The target, a ribosomal protein eL8/eL30/eS12/Gadd45 domain-containing protein from the Terrabacteria group, presents a surface on which leucines, alanines and phenylalanines lie among charged side chains. A binder has to cover the nonpolar groups without stranding a charge away from water. All structures and outcomes here are computed, so every effect on binding is a prediction and none is a measurement.

Target sequence: MMKNKVLNLIGLAYRANFIISGEESVIKALQQNRLKIVFIASDASPKTIDKFVRKCYYYKVVYILDFSSEELSSAIGRTRKIIGLTDLGFANAIERLMR

Starting design, a 94-residue minibinder: SIFKAQAAIVNQMFDIFLPIHMPARKKLNKKFKDIKEKEKDKKKKKEKLEEAKAEERVLGNIASDILIFILDLQEGVEEAAAAAKAAGGEDVNS

A model of the two together, with the target as the first chain:
Amino acid sequence: MMKNKVLNLIGLAYRANFIISGEESVIKALQQNRLKIVFIASDASPKTIDKFVRKCYYYKVVYILDFSSEELSSAIGRTRKIIGLTDLGFANAIERLMR
Amino acid sequence: SIFKAQAAIVNQMFDIFLPIHMPARKKLNKKFKDIKEKEKDKKKKKEKLEEAKAEERVLGNIASDILIFILDLQEGVEEAAAAAKAAGGEDVNS
């Protein structure tokens, strides 16, 4: 139930253009301090997970590992393993649901 | 049916939310940009950035409350629709 609500919020955020997707685009957005949350697919390679966990730590951005690539891709209608959320309202809602 | 009316209300709430939220966020983003580019006094810059961050937190709190409320209504509508389908399955063939 909580997991479905978070995925619904990701879908709504995508509709509102608050989602940046793809490894290169998410790295650029981290450098620009545009991201409030990074979603890292739970089934991404260990190397990819380590890379983005380290970047999120460096830039002090919350990351979430709870969703598979299939779940994230279904929420936004595109195949992606890494996505970033730019809106604080959606980020606050997601963090409240996951607590 | 009442379930269709409830679903339409949930969709309408989100469609009302975004046109209000988007301009408020854009205004706040511009405020941050202007402070960073235009304020030369280190003390005033820090104070203005702290004020803008407080505004961002208020906007974020309001938006998160609205979004959670919309999701709770949507869940209630889905539960009611599932219960109605189980009770009257013949109506769902079209």

The binder meets the target with its first two helices. Each variant makes one swap in the binder and is compared with the reference, the best design so far, which at first is the starting design.

## Variant 1: G60F

G60F is predicted to be strongly deleterious. Gly60, in binder helix 2, only grazes the target's Leu88, Gly89 and Asn92. Phenylalanine makes fuller contact with Leu88 and Asn92, but binder Arg25 loses a hydrogen bond to target Thr86 and its packing against Asp87, and binder Glu56 loses its salt bridge to target Lys36. The ring probably needs more room than exists and shifts the binder away from these partners. Glycine stays.

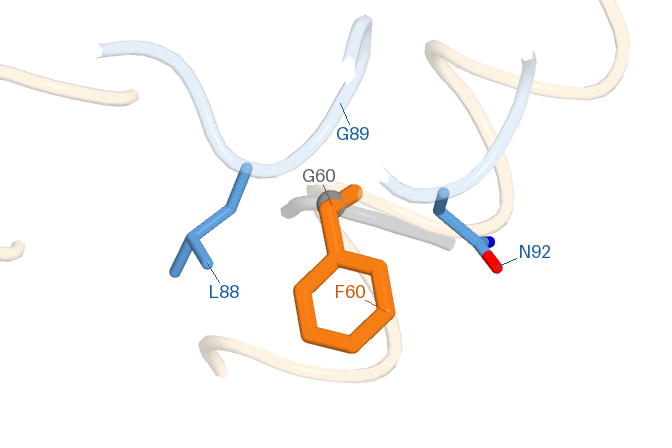
G60F, with the old residue in gray, the new side chain in orange and the target's Leu88, Gly89 and Asn92 in blue. Here and below, any dashes link polar atoms that lie close in one sampled model; a bond that most other predictions lack is treated as absent in the text.

## Variant 2: N29D

With N29D, predicted binding is improved. Neither the amide nor the carboxylate at this helix 1 position makes steady contact with the target. Elsewhere, binder Phe17 comes to rest against target Phe90, while binder His21 stops packing against target Asp87. The new aromatic contact may help, but how the swap produces it is unclear. This variant becomes the reference.

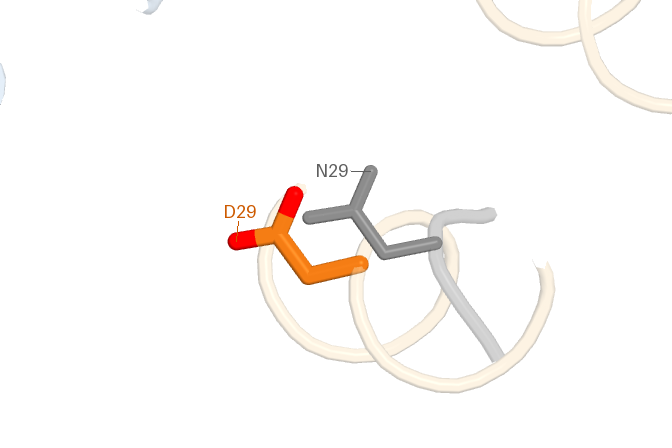
N29D, with no target residue near enough to be drawn.

## Variant 3: K53N

K53N is predicted to be neutral. Position 53 in helix 2 has no lasting target contact as lysine or asparagine, so the lost positive charge has no partner there to miss it. Binder Phe14 gains contact with target Arg15, to no evident advantage. The swap is not kept.

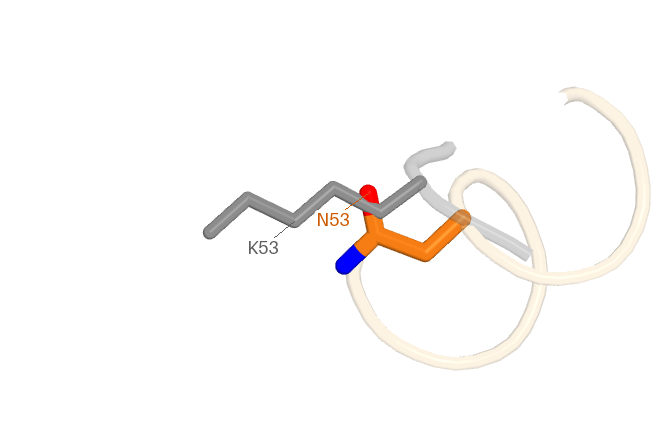
K53N, shown without target residues because none lies close.

## Variant 4: I68L

Predicted binding is essentially unchanged by I68L. In helix 2, Ile68 lies against the target's Ala93 and Leu97, and leucine keeps both while also reaching Arg96. Binder Phe14 and Asp15 pick up target Arg15, by packing and a salt bridge respectively, but binder Phe17 leaves target Phe90. Either isomer seems able to cover this nonpolar patch, and isoleucine is retained.

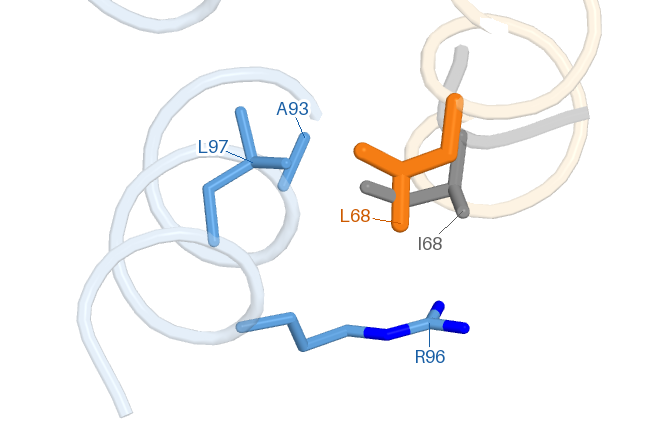
I68L beside the target's Ala93, Arg96 and Leu97.

## Variant 5: S64D

Predicted affinity falls with S64D. Ser64, in helix 2, sits against the target's Asn92 and Ala93 and hydrogen-bonds to Arg96. Aspartate keeps the packing and turns the hydrogen bond into a salt bridge, while binder Phe14 gains contact with target Arg15. A carboxylate is costly to strip of water, and in this close-fitting spot the ion pair may not repay that cost. Serine stays.

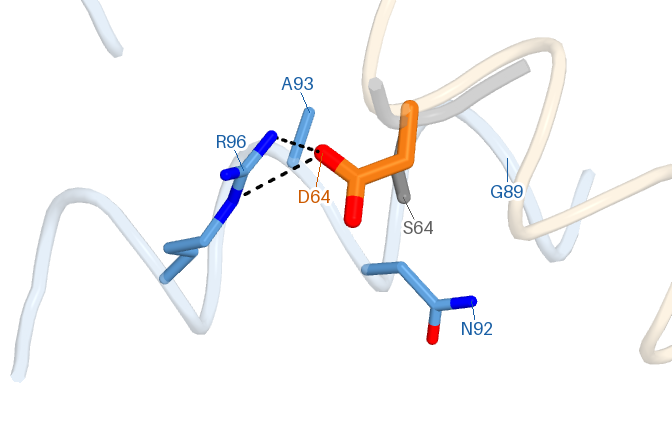
S64D among the target's Gly89, Asn92, Ala93 and Arg96.

## Variant 6: E75D

E75D has no clear predicted effect. Glu75, in helix 2, both leans against target Lys5 and forms a salt bridge with it. The shorter aspartate preserves only the salt bridge, and binder Phe17 also slips off target Phe90. Side-chain length appears to matter little while the charge is kept. The reference stands.

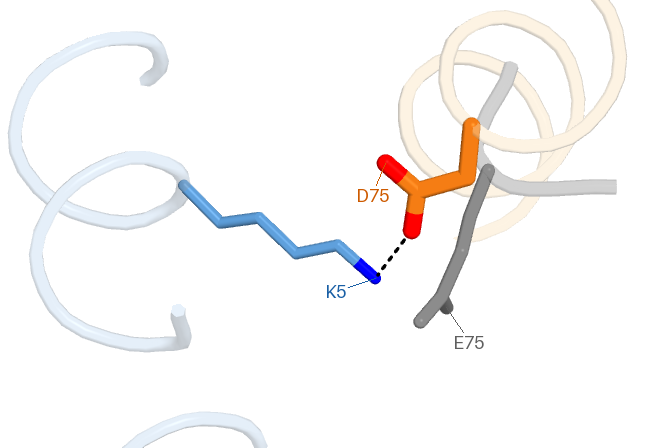
E75D next to the target's Lys5.

## Variant 7: F14L

F14L is predicted to be deleterious. From helix 1, Phe14 spans the target's Leu12 and Phe90, whereas leucine reaches only Leu12. Binder His21 regains its packing against target Asp87, but this does not compensate. The smaller side chain probably leaves the hydrophobic surface less well covered, and the swap is dropped.

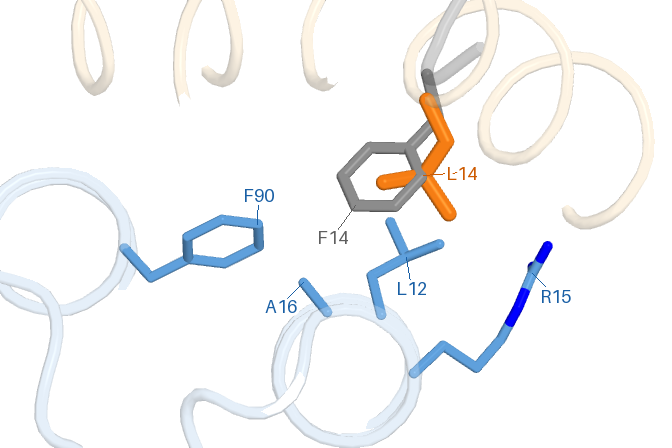
F14L with the target's Leu12, Arg15, Ala16 and Phe90.

## Variant 8: R57S

R57S leaves predicted binding about where it was. Arginine at this helix 2 position just brushes target Leu88, and serine does the same. Losing a long, charged side chain costs little, presumably because it contributes little to the interface. The reference is unchanged.

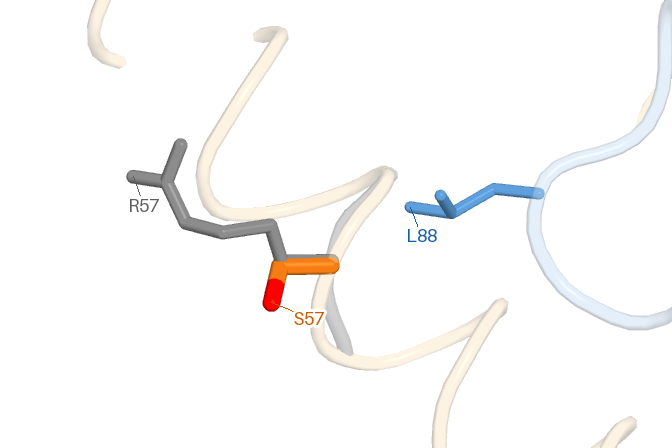
R57S near the target's Leu88.

## Variant 9: Q6M

Predicted affinity rises with Q6M. Neither glutamine nor methionine at this helix 1 position touches the target steadily, yet contacts rearrange along the helix. Binder Asp15 forms a salt bridge with target Arg15, binder Leu18 meets target Phe90, and binder His21 packs against target Asp87. Meanwhile, binder Phe14 and Met22 lose the target's Phe90 and Phe18, respectively. Methionine may alter how the helix settles within the binder, though the contacts do not establish a cause. This variant, carrying N29D and Q6M, is the new reference.

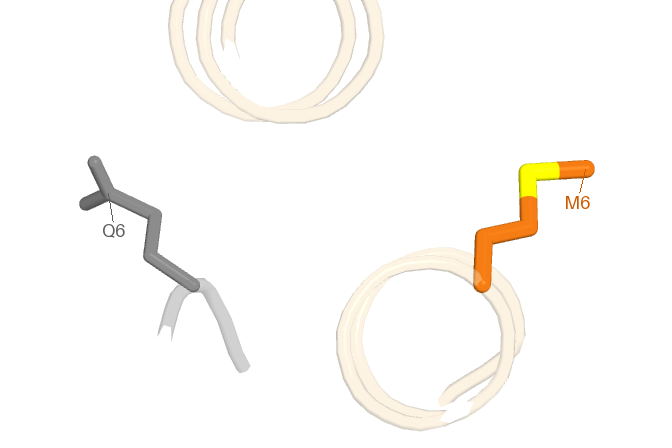
Q6M, with the old binder laid onto the new pose and no target residue close enough to draw.

## Variant 10: I68V

I68V is predicted to be neutral. In the current reference, Ile68 contacts the target's Ala93, Arg96 and Leu97. Valine, one carbon smaller, keeps the first two and falls short of Leu97. Together with the leucine result, this suggests that the position accepts aliphatic side chains of several shapes. Isoleucine remains.

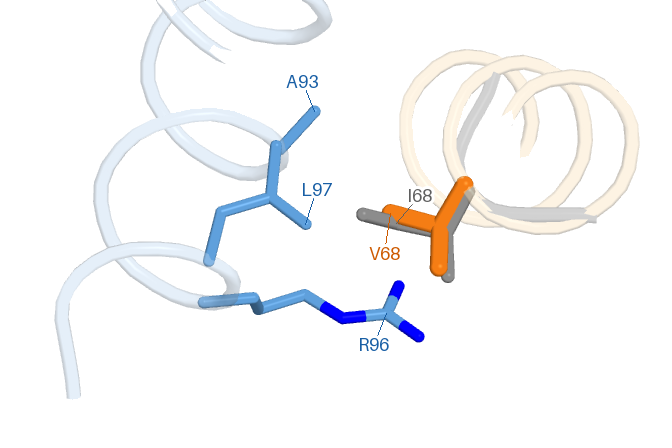
I68V facing the target's Ala93, Arg96 and Leu97.

## Variant 11: S64T

For S64T, predicted binding is unchanged. Threonine lies against the target's Asn92 and Ala93 as serine does, but hydrogen-bonds to the backbone of Gly89 instead of to Arg96. Set beside the aspartate result, this implies that a small, uncharged hydroxyl side chain suits the position, with some freedom in its partner. The swap is not carried forward.

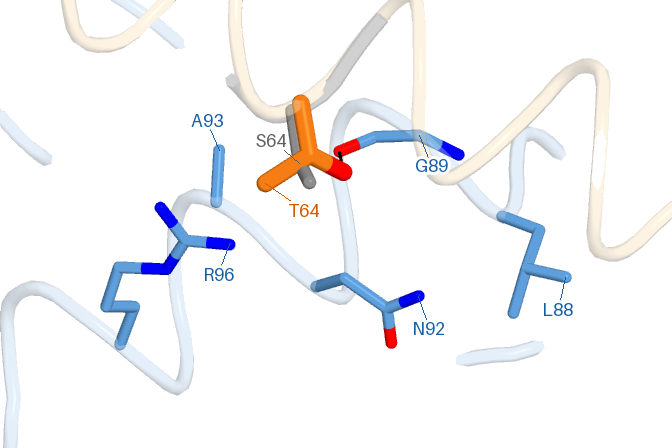
S64T with the target's Leu88, Gly89, Asn92, Ala93 and Arg96.

## Variant 12: Q74L

Predicted affinity holds steady with Q74L. Gln74, in helix 2, hydrogen-bonds to target Asn8, which leucine can only skim. Water competes well for such amide groups, which may explain why the bond is worth so little. Glutamine stays.

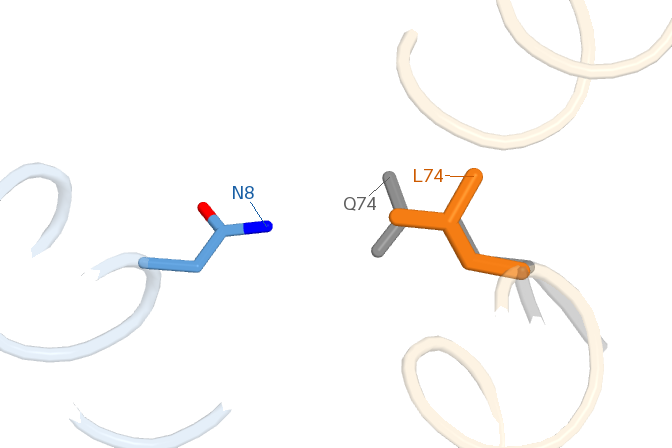
Q74L beside the target's Asn8.

## Variant 13: Q12K

Q12K makes no real difference to predicted binding. This helix 1 position has no persistent target contact before or after the swap, so the added positive charge finds no evident partner or opponent. The reference stands.

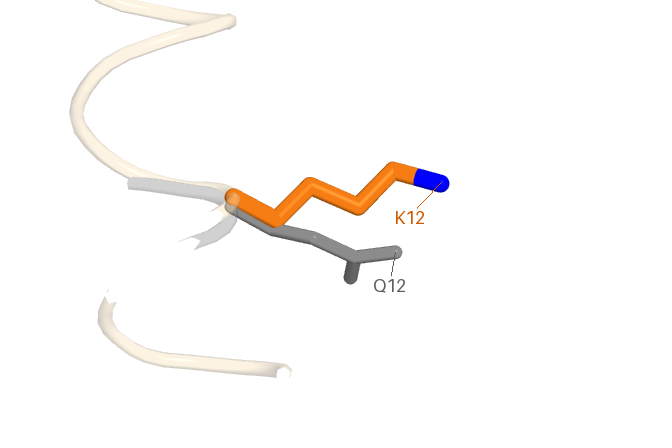
Q12K, with no target residue within drawing distance.

## Variant 14: F17R

The predicted effect of F17R is strongly negative. Phe17, in helix 1, rests against target Phe90, while arginine finds no steady contact. Binder Arg25 also loses a hydrogen bond and its packing with target Thr86. The Phe17 contact lapses without clear penalty in I68L and E75D, so its loss alone is unlikely to be the explanation. More plausibly, replacing the ring with a charged chain disturbs the seating of helix 1. Phenylalanine is retained.

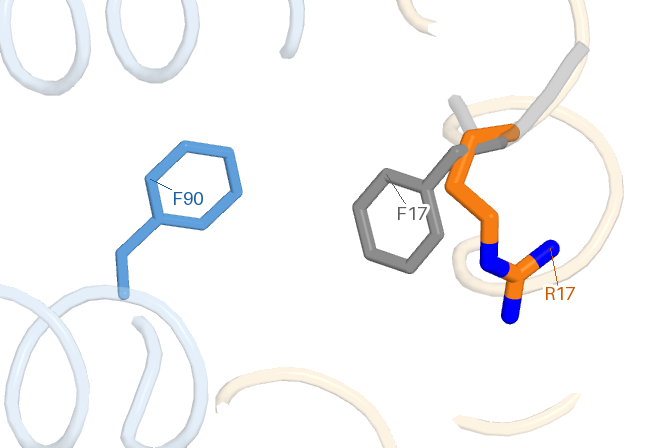
F17R next to the target's Phe90.

## Variant 15: L71W

Predicted binding is reduced by L71W. From helix 2, Leu71 fits against the target's Lys5 and Leu9. Tryptophan keeps Lys5 but exchanges Leu9 for the polar Asn8, and binder Glu75 stops packing against Lys5. The indole seems too bulky to reproduce the leucine-to-leucine contact, despite its larger surface. The swap is dropped.

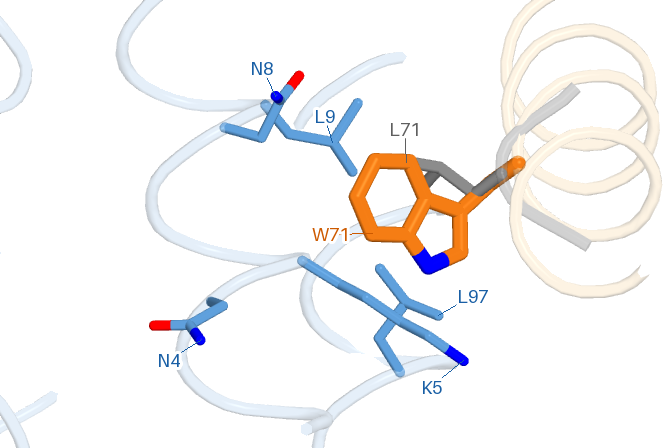
L71W with the target's Asn4, Lys5, Asn8, Leu9 and Leu97.

## Variant 16: E56R

E56R is predicted to be neutral. Glu56, in helix 2, forms a salt bridge with target Lys36 and lies against Leu88. Arginine gives up both and places a like charge near Lys36, while binder Arg25 loses its packing against target Asp87. The contacts do not explain this tolerance, although water may screen the charges. Glutamate remains.

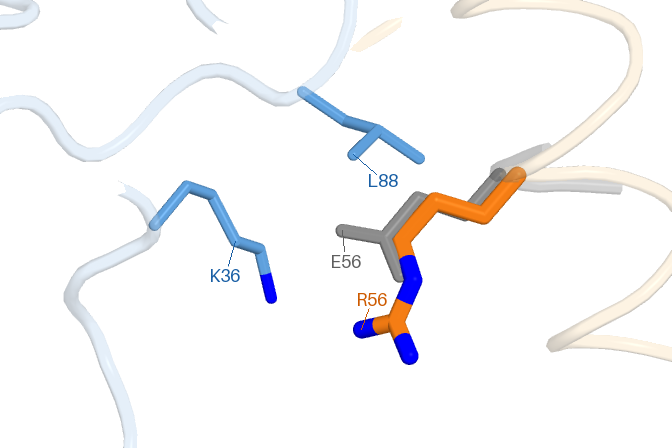
E56R near the target's Lys36 and Leu88.

## Variant 17: E79V

With E79V, predicted binding is about the same. Neither glutamate nor valine at this helix 2 position engages the target steadily, so the added nonpolar group has no target surface to cover. The swap is not kept.

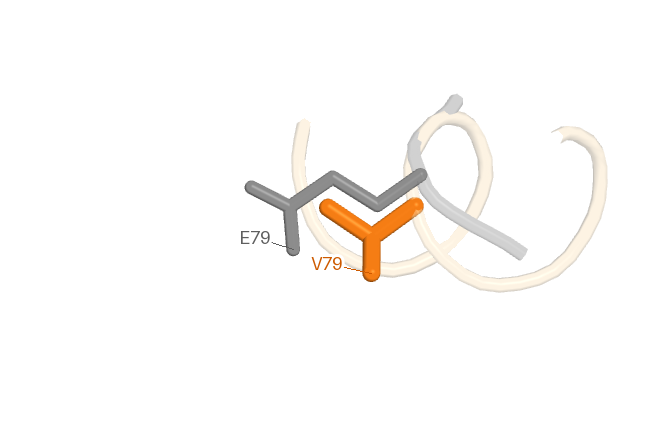
E79V, with no target residue close enough to appear.

## Variant 18: L67K

L67K is predicted to be strongly deleterious. Leu67, in helix 2, nestles among the target's Leu9, Phe90 and Ala93. With lysine, the complex cannot be modeled with confidence, so no new contacts can be assigned. The likely cause is a charge forced into a hydrophobic cluster that offers it no partner. Leucine stays.

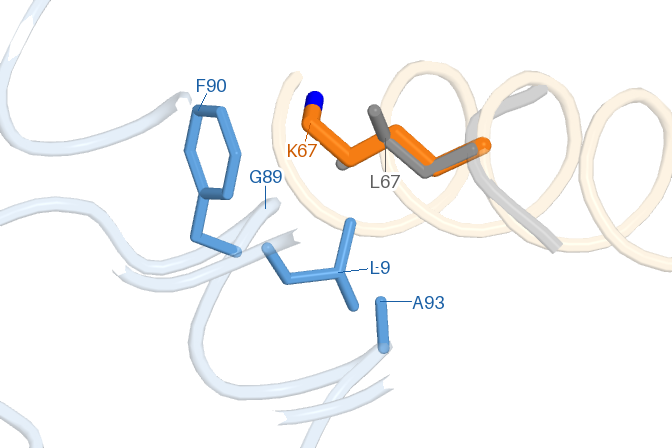
L67K with the target's Leu9, Gly89, Phe90 and Ala93.

## The resulting design

The best design overall is variant 9, which combines N29D and Q6M. Its predicted binding is greatly improved over the start and its interface is modeled with confidence, although neither changed residue makes steady contact with the target.

Final sequence: SIFKAMAAIVNQMFDIFLPIHMPARKKLDKKFKDIKEKEKDKKKKKEKLEEAKAEERVLGNIASDILIFILDLQEGVEEAAAAAKAAGGEDVNS

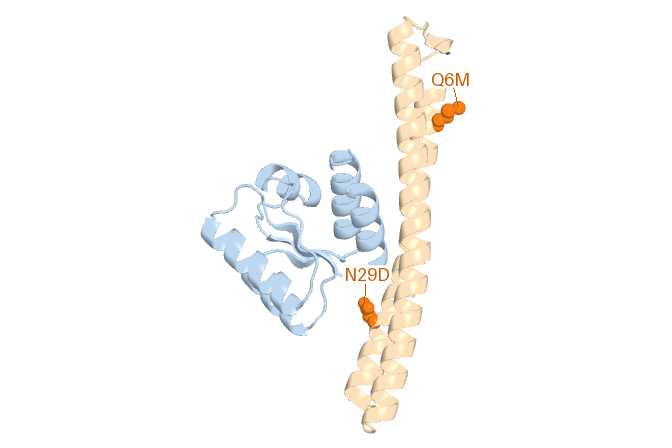
The final complex, with the target in pale blue, the binder in pale orange and the side chains that differ from the start as orange spheres.

## What the target wants

The predictions favor hydrophobic cover for the target's Leu9, Leu12, Phe90 and Ala93. On the binder, this means phenylalanines at 14 and 17 and leucines at 67 and 71, supported by Leu18 and by isoleucine, leucine or valine at 68. Where the helix runs close to the target, they favor small residues: glycine at 60 and serine or threonine at 64.

Polar contacts complete the modeled interface. Binder His21 and Arg25 engage the target loop bearing Thr86 and Asp87. Neither is swapped here, but Arg25 loses a hydrogen bond to Thr86 in both G60F and F17R. Acidic binder residues meet the target's Arg15 (Asp15), Arg96 (Asp65) and Lys5 (Asp72 and Glu75), while the polar contacts of binder Glu56 and Gln74 appear dispensable.

The changes to avoid are a positive charge at binder position 17 or 67, aspartate at 64, a bulky ring at 60 or 71, and trimming Phe14 to leucine. Away from the contact surface, the predictions favor keeping Met6 and Asp29, whose benefit appears to be indirect.